# A nanobody against a heavy-metal-associated domain

The target is a heavy-metal-associated domain-containing protein from a Calditrichota bacterium: METVITVKGMKCGGCANTVEESIKKISGVQSVSVNLESGHVTVQSNESIPQTAFEMAVSSAGFTFVKS

The starting nanobody (VHH) is: QVQLVESGGGLVQTGGSLRLSCAASGRTDSIEAMGWFRQAPGKEREFVSSIDWSSGIAFYANSVKGRFTISRDNAKNTVYLQMNSLKAEDTAVYYCAALVLEDYDSEDGETTLYWGQGTQVTVSS

The predicted pose of the binder on its target:
Amino acid sequence: METVITVKGMKCGGCANTVEESIKKISGVQSVSVNLESGHVTVQSNESIPQTAFEMAVSSAGFTFVKS
Amino acid sequence: QVQLVESGGGLVQTGGSLRLSCAASGRTDSIEAMGWFRQAPGKEREFVSSIDWSSGIAFYANSVKGRFTISRDNAKNTVYLQMNSLKAEDTAVYYCAALVLEDYDSEDGETTLYWGQGTQVTVSS
Repeated sequence: METVITVKGMKCGGCANTVEESIKKISGVQSVSVNLESGHVTVQSNESIPQTAFEMAVSSAGFTFVKS
Repeated sequence: QVQLVESGGGLVQTGGSLRLSCAASGRTDSIEAMGWFRQAPGKEREFVSSIDWSSGIAFYANSVKGRFTISRDNAKNTVYLQMNSLKAEDTAVYYCAALVLEDYDSEDGETTLYWGQGTQVTVSS
């Protein structure tokens, strides 16, 4: 499964890495790819993961999840 | 504003169990999710488990799946973490977190993540 979320506040590679690592810890996440220019985070998973799990992970890292 | 109060931490031997509780008070009508994070000495705070408030669907970190169970009581605005088969690497301060939809921001409503004060869990051999 592929899920694309939007995250504001990532200004550098270190920020992107922090978001990536937070999301990777969720069970079922297989890979995470961050595009700093767009703020898009692409998540590959083998489970359907509710949006609130992503919101919590992103918010815990100090960044803003954009609701769509 | 939401206040979170954790309880249930303590000292336990490897293989033991503990049950953590976290009660939310204040403006709790807009809770979207609750969950648990932990921080071991010298490490960053890491995700442990969360539960979606409306659906009740639970999610876990890989490191705890199969050993920890999160549950909720919507009427009490309380989340629980049952921790079984504890290992030394589970030693950490455990923080309750709540994702709350706020209506008072300058834009459309946005969510705020609230944190408890933390409760210490120590697993000794």

The site on the target combines helical residues (Lys24, Lys25, Thr52, Ala53, Glu55, Met56, Ser59, Ser60) with loop residues (Ile26, Ser27, Gly28, Glu47, Ile49, Pro50, Lys67). The nanobody meets it with both its CDR loops and its framework.

Every structure and outcome here is a computational prediction, and none has been measured. Numbering runs sequentially along each chain rather than following an antibody scheme. Each variant is made from the working design, the best so far, and compared with it.

## CDR2 and the target loop around Pro50

Phe59 in CDR2 lies against target Ile26, Ser48, Ile49 and Pro50. What happens when p.Phe59Ser removes its ring?

The variant scores far above the starting design and becomes the working design. The serine only grazes the target, while binder Asp52 gains contact with target Pro50 and binder Asn62 loses a hydrogen bond to target Ser27. The ring may have crowded this loop, so that removing it lets CDR2 settle better.

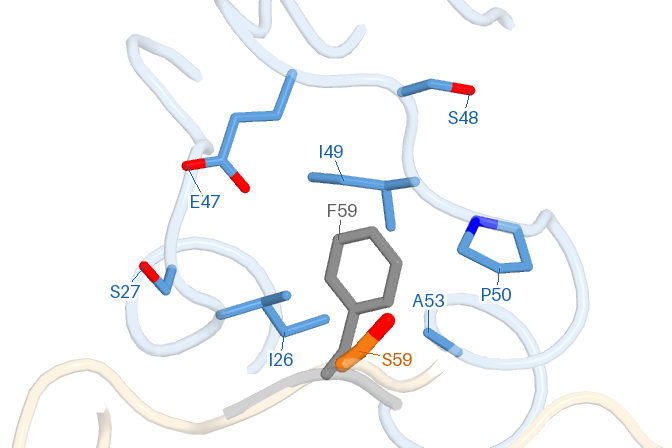
The p.Phe59Ser mutation near target Ile26, Ile49 and Pro50, with the old side chain gray, the new one orange and target residues blue. Each close-up shows one of several predicted models, with close polar atoms joined by dashes; some don't hold up in repeat predictions, and the text doesn't count them.

Nearby in CDR2, Ile57 rests on target Pro50. How does the smaller, more polar side chain of p.Ile57Thr fare?

It scores about level, and the working design stays. Threonine also reaches Pro50, which suggests that this contact does not need a fully nonpolar side chain.

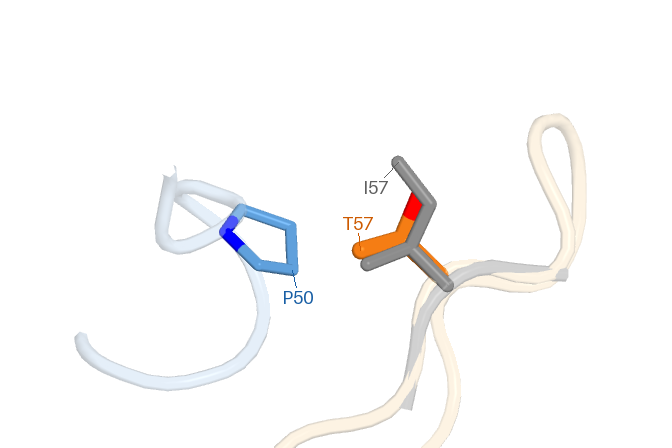
The p.Ile57Thr mutation beside target Pro50.

## CDR3 and the target helix around Met56

In CDR3, Leu99 touches target Thr52, Glu55 and Met56, while Gly109 just brushes target Lys67. What comes of pairing p.Leu99Gly with p.Gly109Ile?

The pair underperforms in silico. Gly99 keeps only a faint contact with Met56, and Ile109 makes a backbone-to-backbone hydrogen bond with Lys67. Losing the leucine's packing is a plausible cost, although the two mutations cannot be separated here.

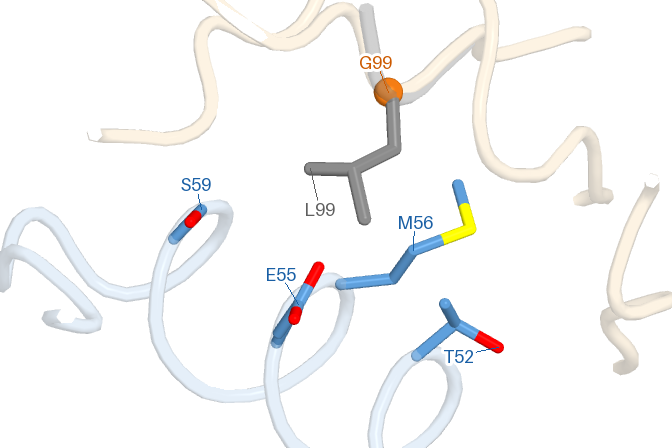
The p.Leu99Gly mutation facing target Thr52, Glu55 and Met56.

What if p.Leu99His alone puts a polar ring against those three helix residues?

This variant scores below the working design. Histidine reaches target Glu55 and Met56 but not Thr52, and binder Leu113 comes off Met56. A polar ring is probably a poorer neighbor for methionine than leucine is.

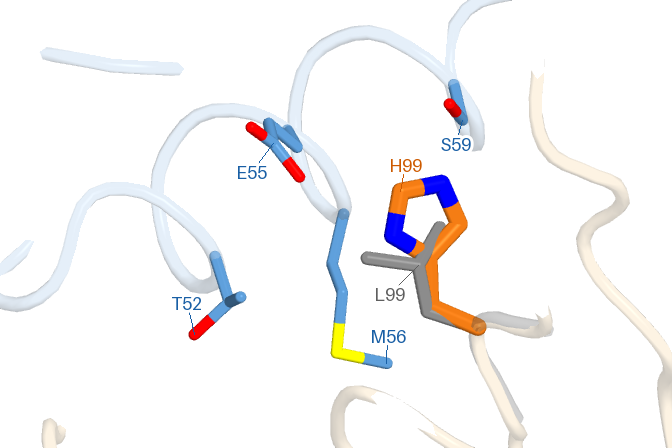
The p.Leu99His mutation facing target Thr52, Glu55 and Met56.

Ala97, at the base of CDR3, hardly reaches target Met56. What does the larger side chain of p.Ala97Tyr do?

It underperforms in silico. Tyrosine does lie against Met56, but binder Leu113 loses that contact, and the salt bridge from binder Glu46 to target Lys25 disappears. The ring seems to displace existing packing as it adds its own.

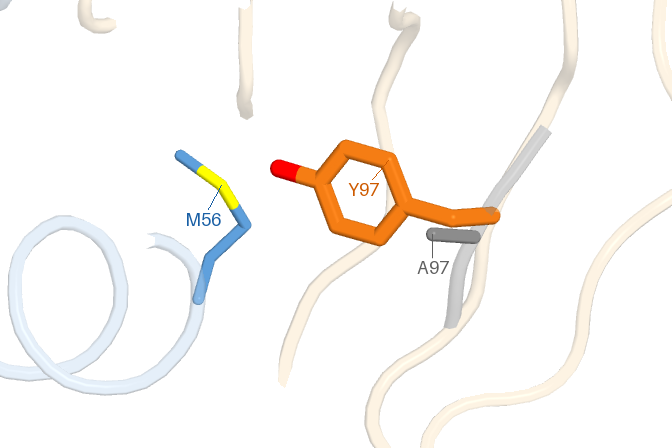
The p.Ala97Tyr mutation beside target Met56.

## CDR2 and CDR3 across the site

Binder Ser59 skims target Ile26, Ile49, Pro50 and Ala53, and Asp108 in CDR3 skims target Lys67. How does p.Ser59Phe with p.Asp108Tyr compare?

The combination scores far below the working design. Phe59 presses on the target loop from Glu47 to Pro50, while Tyr108 stays at the fringe of Lys67. Since removing this phenylalanine alone gave a large gain, its return is the likely cause, though the tyrosine may contribute.

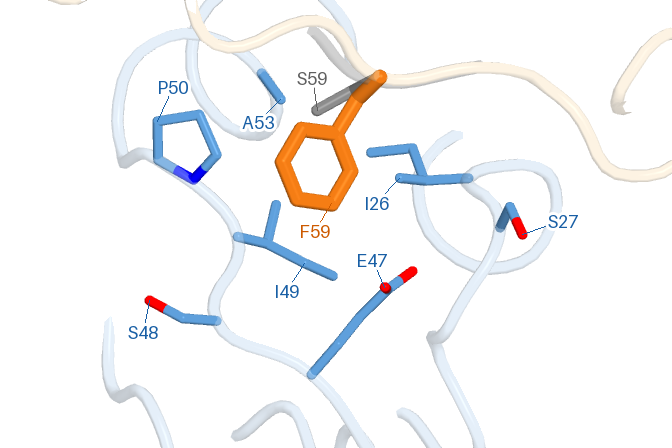
The p.Ser59Phe mutation beside target Ile26 and the loop from Glu47 to Pro50.

Does the charge on binder Asp108, with its slight contact to target Lys67, matter? The p.Asp108Asn mutation removes it while keeping a similar shape.

The variant performs about the same in silico and is not kept. Asparagine makes no lasting contact with the target, so the aspartate's attraction to the lysine probably contributes little.

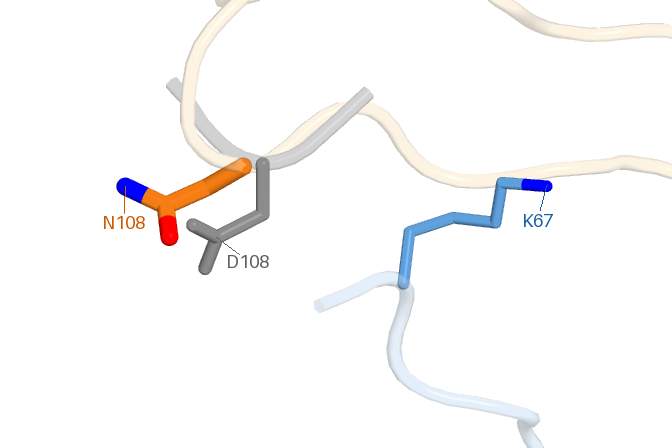
The p.Asp108Asn mutation near target Lys67.

Gly35 in CDR1 lies at the edge of target Met56, and binder Leu99 covers target Thr52, Glu55 and Met56. What follows from p.Gly35Ser plus p.Leu99Glu?

Together they score below the working design. Ser35 now contacts Met56. Glu99 touches target Glu55, Met56 and Phe65, which brings two negative charges close together. Repulsion and an acid against nonpolar surface could both count against it, but the serine's share is unknown.

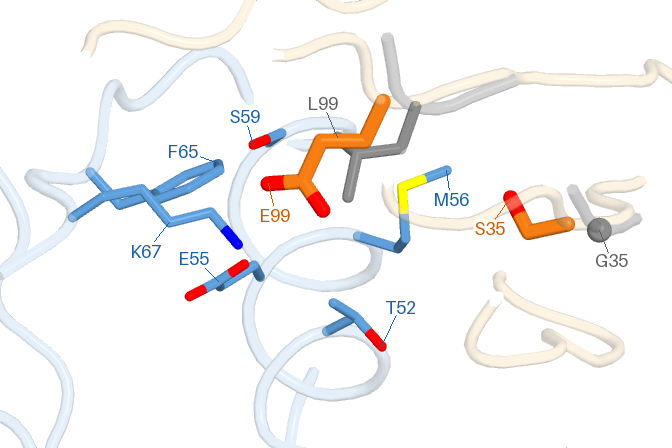
The p.Leu99Glu and p.Gly35Ser mutations near target Glu55, Met56 and Phe65.

Leu113 in CDR3 sits on target Met56, Ser59 and Ser60. What is the effect of the long, charged side chain of p.Leu113Arg?

The variant underperforms in silico. Arginine hydrogen-bonds to the backbone of target Ser59 and Phe63 and touches Gly62, but leaves Met56 and Ser60. Binder Leu99 also loses target Thr52. The new hydrogen bonds apparently do not repay the loss of the leucine's fit on the helix.

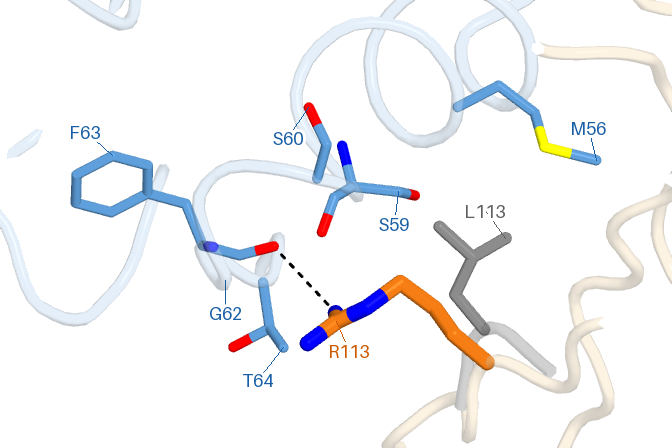
The p.Leu113Arg mutation near target Met56, Ser59, Ser60 and Phe63.

Asp52 in CDR2 touches target Pro50 and hydrogen-bonds to target Thr52. How does the complex respond to p.Asp52Tyr?

It scores far below the working design. The nanobody docks in a different pose, with the tyrosine against target Ser60. The original arrangement probably cannot hold so large a ring in place of the short hydrogen-bonding group.

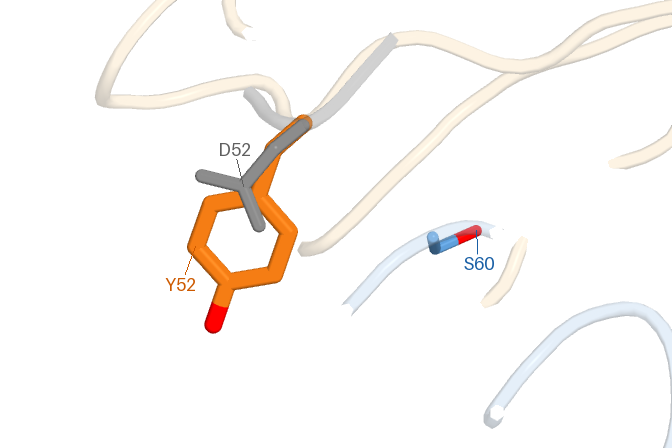
The p.Asp52Tyr mutation near target Ser60, with the previous binder laid onto the new pose.

Back at binder Leu99, on target Thr52, Glu55 and Met56, what does the aromatic side chain of p.Leu99Phe bring?

The result is roughly even in silico, so leucine stays. Phenylalanine gives up Thr52, keeps Glu55 and Met56, and reaches target Phe65. Histidine, also a ring, fared worse, which suggests that nonpolar character matters more here than exact shape.

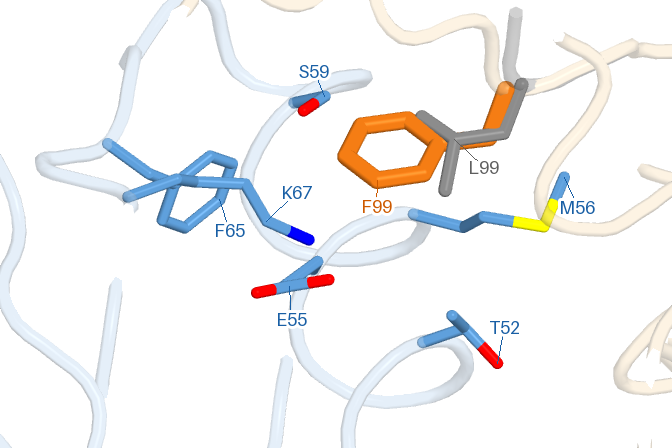
The p.Leu99Phe mutation near target Glu55, Met56 and Phe65.

Ser50 in CDR2 lightly touches target Ala53 and Met56, and Gly109 in CDR3 lightly touches target Lys67. What happens when p.Ser50Asp and p.Gly109Glu add two acids?

The variant outperforms the working design in silico and replaces it. Asp50 sits against Ala53 and Met56, while Glu109 remains marginal to Lys67. In the framework, Phe47 gains contact with target Lys25 and Asn62 regains its hydrogen bond to target Ser27, as the Glu46 salt bridge and the Asn62 backbone bond to Lys25 are lost. A small shift in seating may be responsible, but this variant cannot credit either mutation alone.

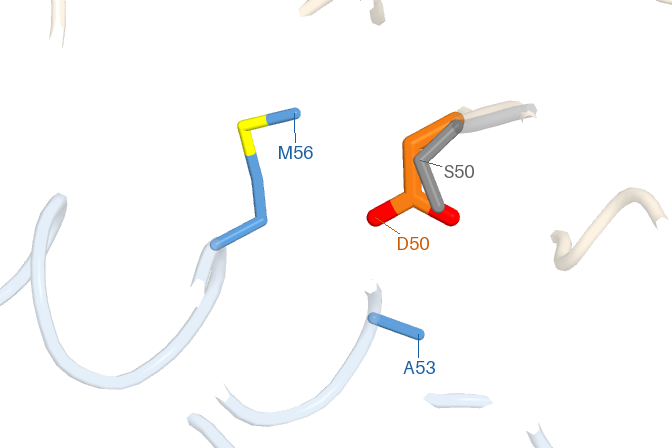
The p.Ser50Asp mutation beside target Ala53 and Met56.

Thr111 in CDR3 rests against target Glu55 and hydrogen-bonds to it. What changes when p.Thr111Ser drops the methyl group and keeps the hydroxyl?

This variant scores above the working design and is carried forward. Serine hydrogen-bonds to both Glu55 and Lys67 of the target, although binder Leu99 loses target Met56 and binder Lys65 loses a hydrogen bond to target Ser27. Without the methyl, the hydroxyl is probably freer to reach both charged partners.

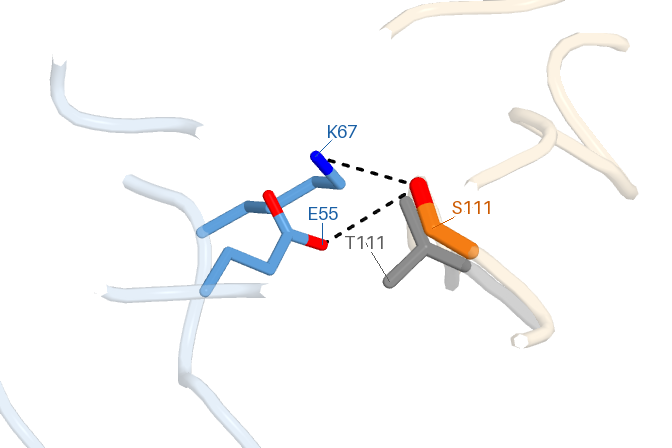
The p.Thr111Ser mutation near target Glu55 and Lys67.

## CDR2 at the start of the target helix

Binder Asp52 still touches target Pro50 and hydrogen-bonds to target Thr52. How does p.Asp52His, with a smaller ring than tyrosine, fare?

It underperforms in silico. Histidine contacts both residues but makes no hydrogen bond to Thr52, and the framework contacts around target Lys25 and Ser27 rearrange. Both replacements at this position lose that bond, so it is probably part of what makes aspartate suitable.

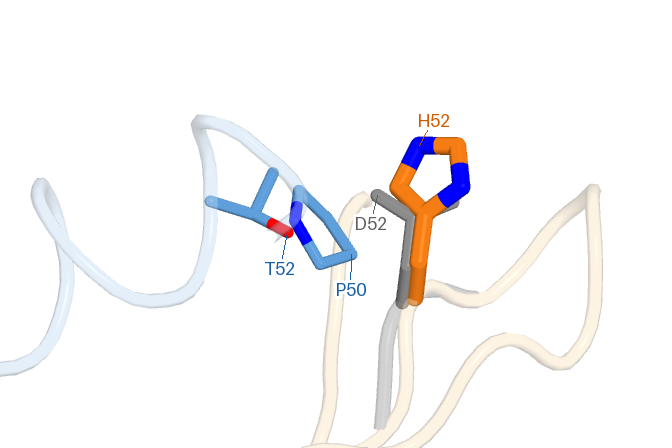
The p.Asp52His mutation beside target Pro50 and Thr52.

Binder Asp50 now rests on target Ala53. What does p.Asp50Ser do, with Glu109 left in place?

The reversion scores below the working design. Serine only grazes target Ala53 and Met56, and the framework shifts back: Glu46 regains its salt bridge to target Lys25, Phe47 leaves that lysine, and Asn62 loses its bond to target Ser27. This isolates a benefit from Asp50. Its contacts show no charged partner, so the benefit may come from how it seats the nanobody.

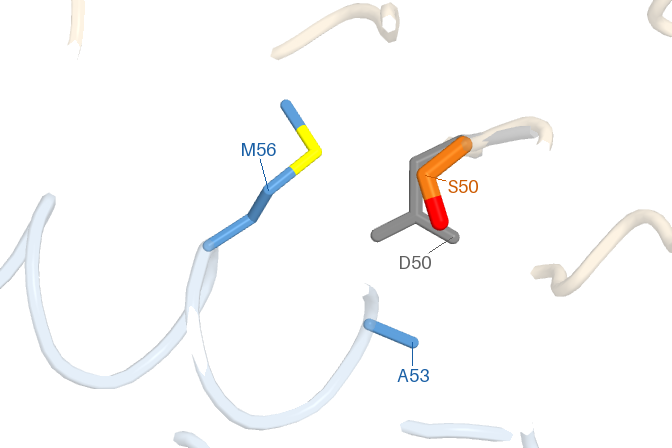
The p.Asp50Ser mutation beside target Ala53 and Met56.

## The surfaces around target Glu55, Pro50 and Lys67

In the working design, binder Leu99 lies mainly against target Glu55. How does p.Leu99Lys, which brings the opposite charge, perform?

It scores far below the working design. Lysine touches target Glu55, Met56 and Phe65 without forming a salt bridge, and binder Ser111 loses both of its hydrogen bonds. The charge probably suits this partly nonpolar spot poorly and disturbs the polar contacts next door.

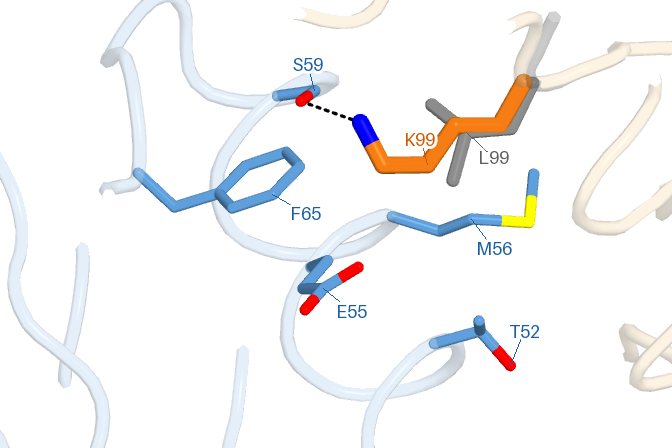
The p.Leu99Lys mutation near target Glu55, Met56 and Phe65.

Binder Ile57 continues to rest on target Pro50. What does the much larger ring system of p.Ile57Trp do there?

The variant is about on a par in silico, and isoleucine is retained. Tryptophan spreads over target Ser48, Ile49 and Pro50, while binder Asp52 loses Pro50. With threonine also making little difference, this position appears to have room to spare and little to gain.

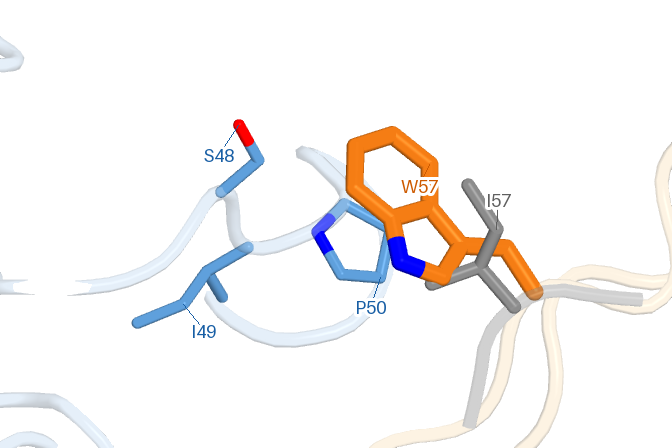
The p.Ile57Trp mutation beside target Ser48, Ile49 and Pro50.

What happens if p.Leu99Glu, this time alone, replaces the leucine that lies on target Glu55?

It underperforms in silico by a wide margin. Glutamate touches target Glu55 and Met56, with like charges close together, and binder Ser111 again loses both hydrogen bonds. Repulsion may add to the cost, but lysine also fared badly, so the broader inference is that this position disfavors charge of either sign.

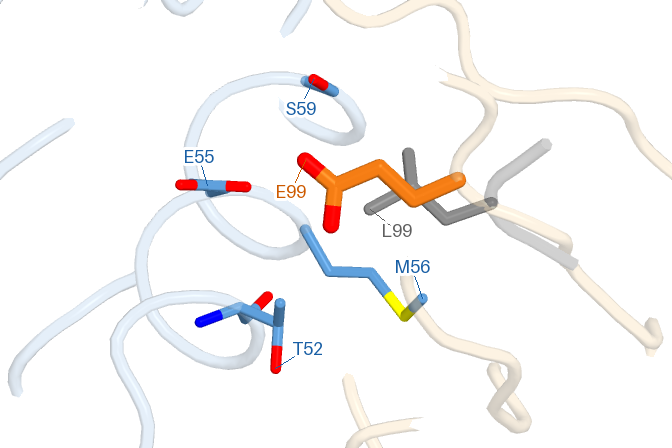
The p.Leu99Glu mutation facing target Glu55 and Met56.

Glu109 in CDR3 makes only glancing contact with target Lys67. What is the effect of reversing its charge with p.Glu109Arg?

The variant scores about the same, leaving the working design unchanged. Arginine is just as peripheral, and a new salt bridge from binder Glu110 to target Lys8 brings no net gain. Charge at position 109 seems to matter little, which fits Asp50 being the useful half of the earlier pair.

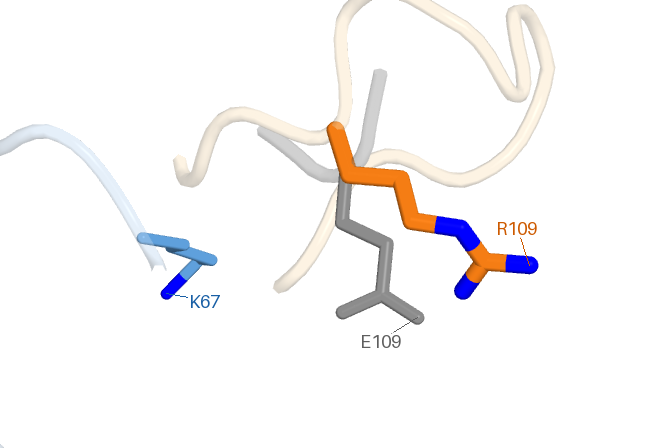
The p.Glu109Arg mutation near target Lys67.

## The whole interface

The best design carries p.Ser50Asp, p.Phe59Ser, p.Gly109Glu and p.Thr111Ser. It scores far above the starting design, and its interface is predicted with confidence.

Its sequence is: QVQLVESGGGLVQTGGSLRLSCAASGRTDSIEAMGWFRQAPGKEREFVSDIDWSSGIASYANSVKGRFTISRDNAKNTVYLQMNSLKAEDTAVYYCAALVLEDYDSEDEESTLYWGQGTQVTVSS

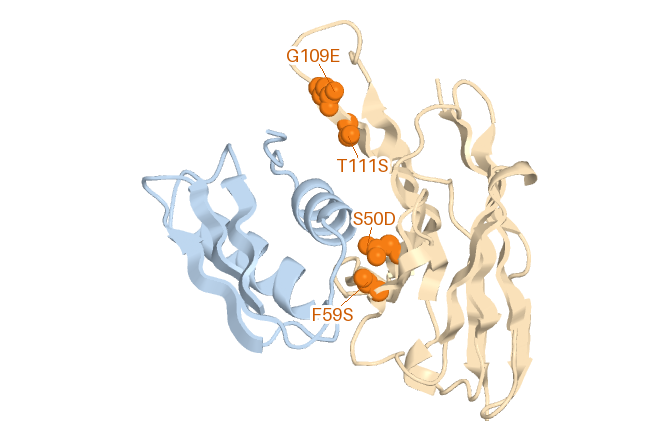
The final complex, with the target pale blue, the binder pale orange and the side chains that differ from the start as orange spheres.

In CDR2, the predictions favor short polar side chains: serine at 59 beside the target's Pro50 loop, aspartate at 50 against target Ala53, and aspartate at 52 to hydrogen-bond with target Thr52. In CDR3, they favor leucine or phenylalanine at 99, leucine at 113 on the helix, and a serine at 111 that reaches both Glu55 and Lys67 of the target.

Framework residues, which no variant changed, supply much of the remaining contact. Phe37 and Trp115 lie on the target helix, Phe47 covers target Lys25 and Ile26, Tyr60 and Asn62 hydrogen-bond to target Ser27, and Lys65 pairs with target Glu47. From CDR1, Glu32 forms a salt bridge with target Lys67.

Binder positions 57, 108 and 109 appear tolerant. The predictions disfavor the rings tried at 52, 59 and 97, polar or charged side chains at 99, and arginine at 113. On this target, they reward side chains that fit without disturbing their neighbors more than those that simply touch more surface.